Interviewer: The target is a fasciclin domain-containing protein from Paracoccaceae: MNRRTFARLAVLAAAAATVAACAREPEQQSISDVITSNASFGTLATALQRADLIGTLDGDGSYTVFAPRNSAFAALPDGVLDNLLLPENRPALAAVLGAHVVRGEIFAAELVNQTTEITTLDGTSFTVDGFDGVKITGAAGGAVTVVQPDVMARNGVIHVIDGILLP

The starting binder is a nanobody, numbered sequentially along its chain: EVQLVESGGGQVETGGSLRLSCQASGSTFSTYSMAWFRQRPGKEREFVATINPGGDSTTYGSSVKGRFTISRDNAKSTVYLQMNSLKPEDTAVYYCYASSPTSVSWGQGTQVTVSS

Modelled complex:
Amino acid sequence: MNRRTFARLAVLAAAAATVAACAREPEQQSISDVITSNASFGTLATALQRADLIGTLDGDGSYTVFAPRNSAFAALPDGVLDNLLLPENRPALAAVLGAHVVRGEIFAAELVNQTTEITTLDGTSFTVDGFDGVKITGAAGGAVTVVQPDVMARNGVIHVIDGILLP
Amino acid sequence: EVQLVESGGGQVETGGSLRLSCQASGSTFSTYSMAWFRQRPGKEREFVATINPGGDSTTYGSSVKGRFTISRDNAKSTVYLQMNSLKPEDTAVYYCYASSPTSVSWGQGTQVTVSS
Repeated sequence: MNRRTFARLAVLAAAAATVAACAREPEQQSISDVITSNASFGTLATALQRADLIGTLDGDGSYTVFAPRNSAFAALPDGVLDNLLLPENRPALAAVLGAHVVRGEIFAAELVNQTTEITTLDGTSFTVDGFDGVKITGAAGGAVTVVQPDVMARNGVIHVIDGILLP
Repeated sequence: EVQLVESGGGQVETGGSLRLSCQASGSTFSTYSMAWFRQRPGKEREFVATINPGGDSTTYGSSVKGRFTISRDNAKSTVYLQMNSLKPEDTAVYYCYASSPTSVSWGQGTQVTVSS
């Protein structure tokens, strides 16, 4: 009647241990993975794909990306983004996006409490003013603020910004 | 601004484990991204691990991935670094780092020494 006495079968413990040994960690996100997987960067992801820059930000180099969130693109004058996304304007789009990428890893700790000159992949130079938060100055649309610094990826760092760096 | 104090450093044998803690005080801890950096003897300070304010996104340096785990407890204003399978090349001063849109802060560092 009572079947509890045969509960001493320890056979299952060995099988569970062997299955656990096959687990592996997924690969960490690159800069491009972070941008393409985060809804806050949907417009930036589309622009990077259109300009064929995803491969650069997925590669083995080290980069710093000043990444505009969607609201930064929405603040552009009507038609500016749509015009940049036209196929005939791909070189201009690539230049604008290249102005948001710097070679090397630049953490916020290297920017605060000083003024830093940066040169971007498209050859544009901006001034980073770190004395009240972190602001990028010299862009055509005025100063741009870092709203979330030090978003790390396996191949660099992303600083989320509230505006577009127009050369 | 947030003030950071590390603890949990010490000496351990190769293959051993340590858990570092970083206690934050001052500003609202839950708005900060937290990280660990280290400075090995004769080397520049290097990135070890980071965790976002919500605690749901982490990134590790290639030399520590799979061996170290960063976590945070926002109720205790504390970030942790669990270090497993320690190697002599992990010998360094480990620094806690906090960043927000308006400020960054470093801890004073805690020494980790891994003996052969």

Where do they meet?

Designer: Mainly at the target's Phe107 to Val112 and Val147 to Ala153, with Gln28 alongside. All structures and outcomes here are computational predictions, not assay results.

Interviewer: Is the p.Ala35Ile variant predicted to hold onto the target as well as before?

Designer: No, less well. Ala35 in CDR1 has no steady contact. Isoleucine reaches the target's Asp150 and the pose shifts, perhaps to accommodate its bulk.

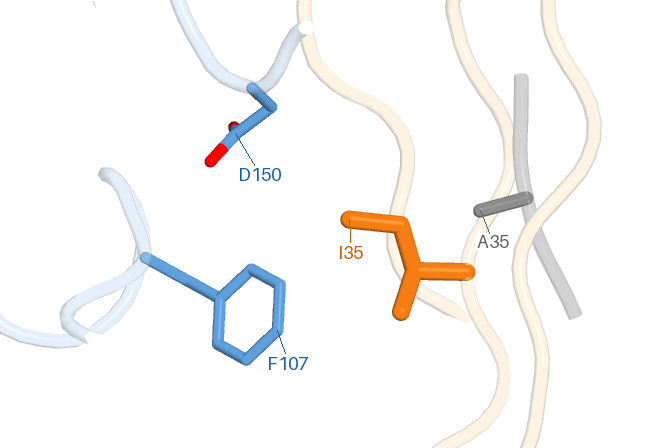
The p.Ala35Ile mutation near Phe107 and Asp150, with the old side chain gray, the new orange and target residues blue. These views use one predicted model apiece and draw its polar contacts as dashes; the description keeps to bonds found in a majority of the models.

Interviewer: Would predicted binding be better or worse after p.Tyr97Ile with p.Ser100Pro?

Designer: Far worse, with no reliable pose. In CDR3, Tyr97 hydrogen-bonds to the target's Asp150 and Ala109 backbone, while Ser100 grazes its Pro149. Isoleucine cannot make those bonds and proline restricts the loop, so either could be responsible.

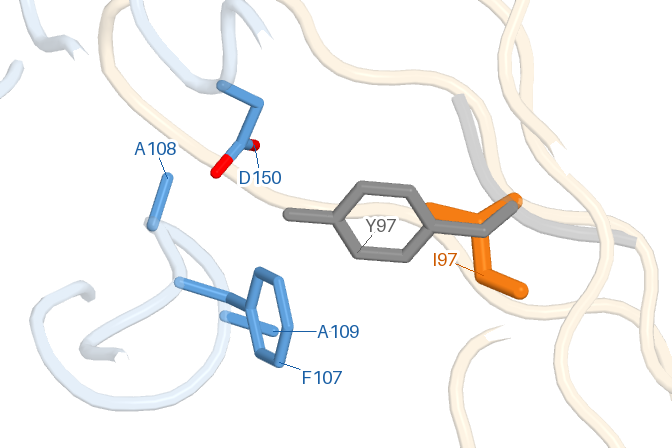
The p.Tyr97Ile mutation near target Ala109 and Asp150, overlaid on the earlier pose.

Interviewer: Does p.Ser100Gly alone improve predicted recognition?

Designer: No, recognition worsens. Both residues only brush the target's Pro149, so contacts don't explain it. Glycine may loosen CDR3.

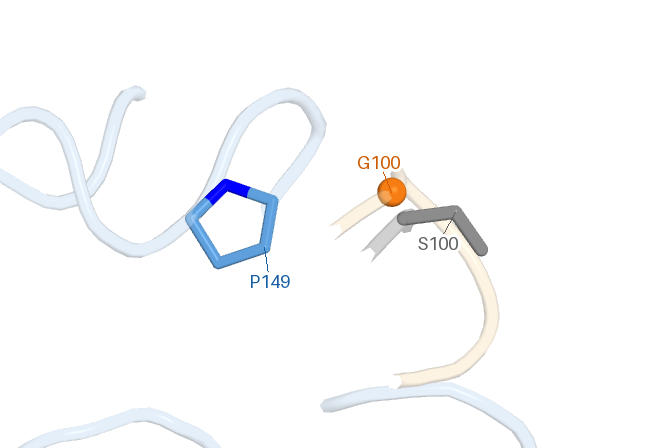
The p.Ser100Gly mutation beside target Pro149.

Interviewer: Suppose someone swaps in p.Thr50Phe and p.Val104Tyr. Is that an upgrade?

Designer: No, a large predicted downgrade. Thr50 in CDR2 rests against the target's Met152, and Val104 in CDR3 against its Ala108, Ala109 and Val112. The variant has no dependable placement, possibly because one or both rings crowd the interface.

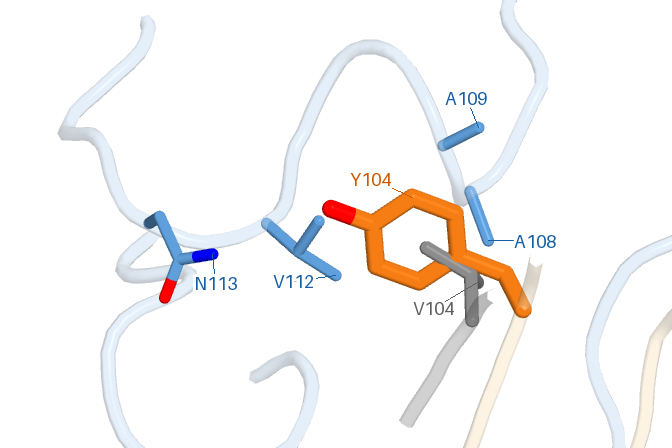
The p.Val104Tyr mutation near target Ala108, Ala109 and Val112.

Interviewer: Would ordering p.Thr59Leu with p.Ser99His give me a better binder?

Designer: No, a much worse one is predicted. Thr59 in CDR2 hydrogen-bonds to the backbone of target Met152, and Ser99 in CDR3 to target Asp150. With both enlarged, no convincing pose emerges, and their effects cannot be separated.

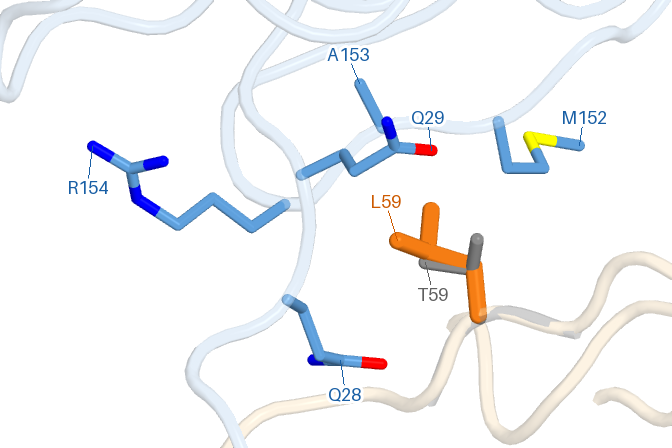
The p.Thr59Leu mutation near target Met152 and Ala153, overlaid on the earlier pose.

Interviewer: Say whether p.Tyr97Thr hurts or helps.

Designer: It hurts predicted binding greatly, leaving the pose uncertain. Threonine keeps a hydroxyl but is probably too short to bridge the target's Ala109 and Asp150 as tyrosine does.

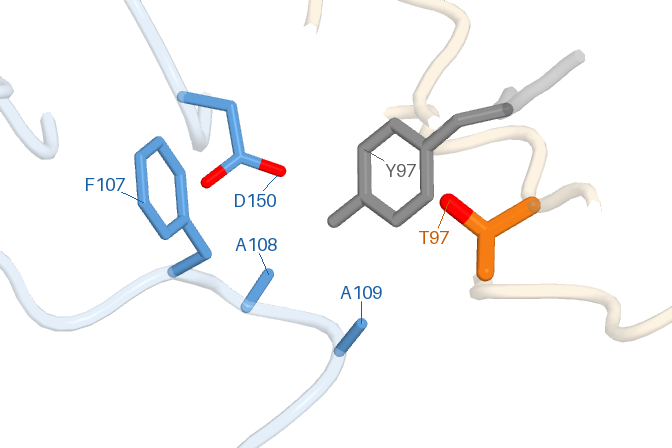
The p.Tyr97Thr mutation near target Ala109 and Asp150.

Interviewer: Does the p.Thr59Val variant hold on as well?

Designer: Yes, and even better in the prediction. Valine gives up the backbone hydrogen bond and the contact with target Ala153, but stays against Met152. A nonpolar group of threonine's size may suit that greasy methionine. This becomes the working design.

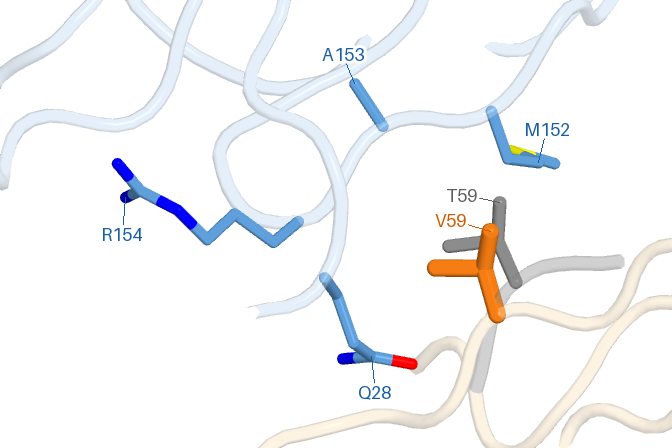
The p.Thr59Val mutation near target Met152 and Ala153.

Interviewer: Is binding better or worse after p.Tyr97Val with p.Ser99Gly?

Designer: Far worse, the predictions say, and no pose is trustworthy. Both original hydroxyls bond to the target's Asp150. Neither replacement has one, which plausibly leaves that carboxylate short of partners.

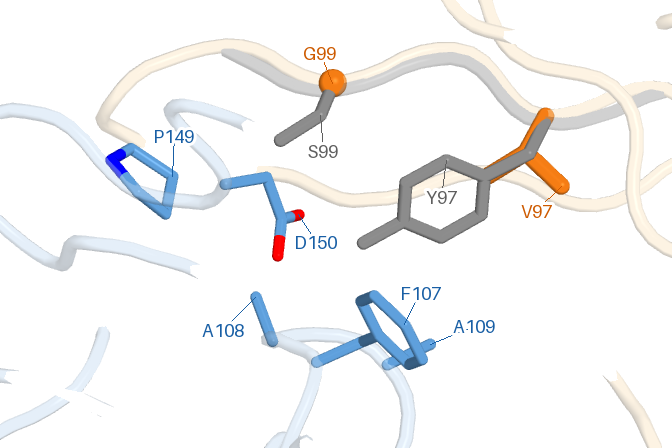
The p.Tyr97Val and p.Ser99Gly mutations near target Ala109 and Asp150, overlaid on the earlier pose.

Interviewer: Does p.Thr58Leu improve recognition?

Designer: No, computed recognition worsens. This CDR2 position only skims the target's Gln28 before and after, so the contacts offer no explanation.

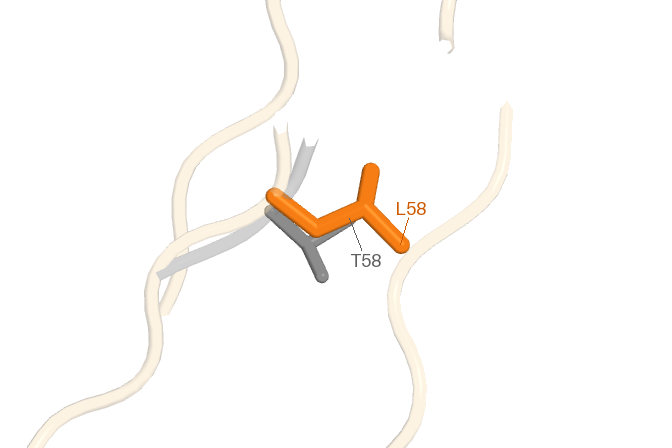
The p.Thr58Leu mutation, with no target residue near enough to draw.

Interviewer: Would swapping in p.Val59Thr and p.Tyr97Phe be an upgrade?

Designer: No, a steep predicted downgrade, without a credible pose. Threonine beside target Met152 merely restores the starting residue, so Phe97 is the only difference from the starting binder. The ring alone seems insufficient without tyrosine's hydrogen-bonding hydroxyl.

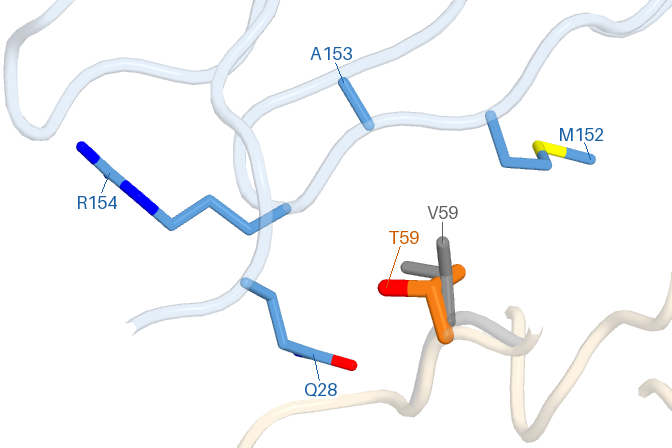
The p.Val59Thr mutation near target Met152 and Ala153, overlaid on the earlier pose.

Interviewer: Would ordering p.Ser33Ala with p.Val59Thr get me a better binder?

Designer: No, a roughly equivalent one is predicted, in a different pose. Ser33 in CDR1 has no steady contact, whereas alanine lightly touches the target's Asp150 and Met152. Binder position 59 leaves Met152 for target Glu110. The working design keeps Ser33 and Val59.

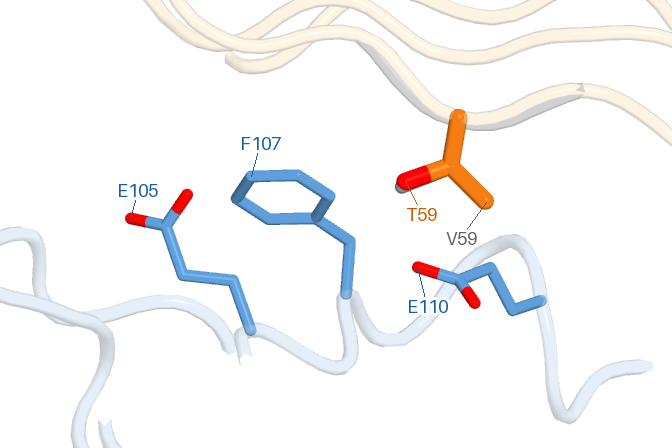
The p.Val59Thr mutation near target Phe107 and Glu110, with the old binder overlaid on the new pose.

Interviewer: Does p.Thr50Asn hurt or help?

Designer: It helps predicted binding and joins Val59 in the working design. Both residues lie against the target's Met152, so the contacts don't reveal why.

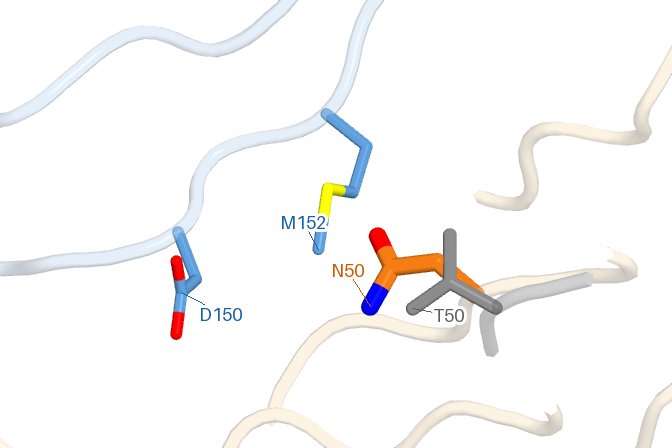
The p.Thr50Asn mutation near target Asp150 and Met152.

Interviewer: With p.Ser33His and p.Ser99Asn, does the binder hold on as well?

Designer: No, far less well in the prediction, and its placement is unclear. Ser33 now grazes the target's Asp150, while Ser99 hydrogen-bonds to it. Larger side chains may disturb that arrangement, though neither can be singled out.

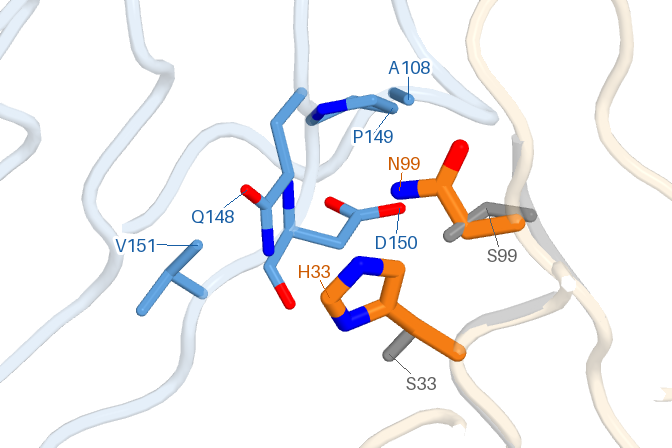
The p.Ser33His and p.Ser99Asn mutations near target Gln148 and Asp150, overlaid on the earlier pose.

Interviewer: Would binding be better or worse after p.Ala35Ile with p.Pro101Ser?

Designer: Better, as modelled, and both enter the working design. Where alanine makes no steady contact, Ile35 now meets the target's hydrophobic Phe107 and Met152. In CDR3, Ser101 keeps proline's contact with target Val147 but drops Pro149. The binder's Tyr97 gains a hydrogen bond to the target's Ala108 backbone, while its Ser99 sits less snugly against Asp150. Ile35 fares worse alone on the starting binder, so its value seems to depend on the surrounding mutations.

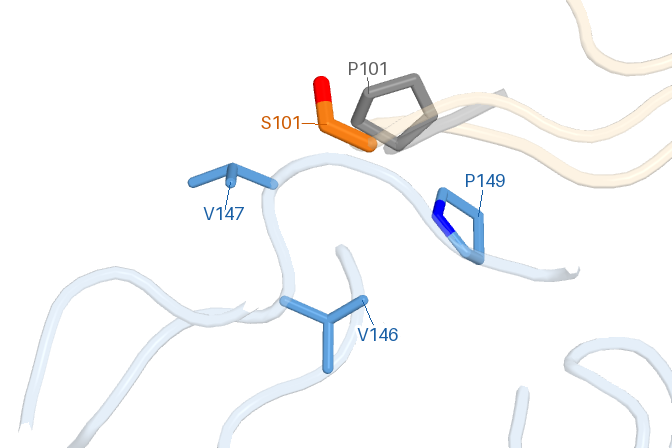
The p.Pro101Ser mutation near target Val147 and Pro149.

Interviewer: Do p.Ser33Glu and p.Asn50Trp together improve recognition?

Designer: Yes, predicted recognition improves, and both are kept. Ser33 by now hydrogen-bonds to the backbone of target Asp150, whereas the longer glutamate bonds to target Gln148. Trp50 takes up a bond to that Asp150 backbone, retains asparagine's contact with target Met152 and adds Val151. Tryptophan's broad ring and NH donor plausibly suit this strand, but the credit belongs to the pair.

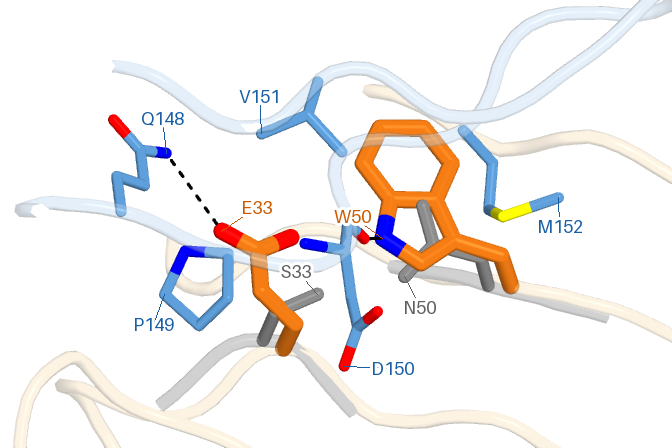
The p.Asn50Trp and p.Ser33Glu mutations near target Gln148, Asp150, Val151 and Met152.

Interviewer: Which design is best overall?

Designer: That last one, with a confident interface and far better predicted binding than the start. It carries Glu33, Ile35, Trp50, Val59 and Ser101: EVQLVESGGGQVETGGSLRLSCQASGSTFSTYEMIWFRQRPGKEREFVAWINPGGDSTVYGSSVKGRFTISRDNAKSTVYLQMNSLKPEDTAVYYCYASSSTSVSWGQGTQVTVSS

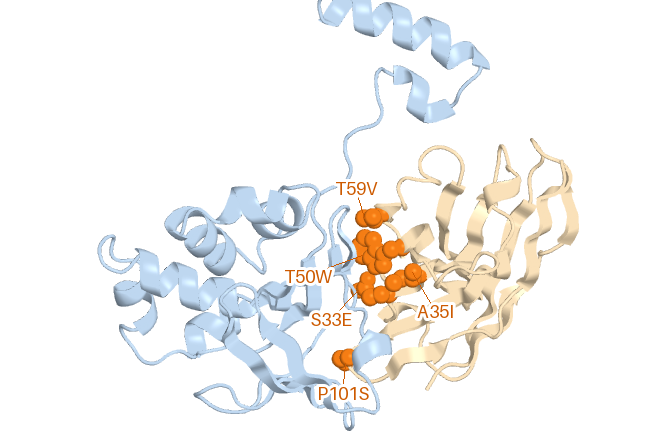
The final complex, with the target pale blue, the binder pale orange and changed side chains as orange spheres.

Interviewer: What does this target want from a binder?

Designer: The predictions favor nonpolar cover for the target's Phe107 and Met152, supplied by the binder's Ile35, Phe37, Phe47, Trp50 and Val59. The binder's Val104 and Trp106 cover the short helix around target Ala109.

They also favor hydrogen-bond donors around target Asp150. Binder Tyr97 has the clearest support, apparently needing both its reach and its hydroxyl, with small, polar Ser99 alongside. At the edges, the binder's Glu33 bonds to target Gln148, and its Lys65 forms a salt bridge with target Glu25.

The predictions argue against replacing binder Tyr97, and against Gly100 or Leu58. Changes at Ser99 and Val104 also look risky, though they appear only alongside other mutations.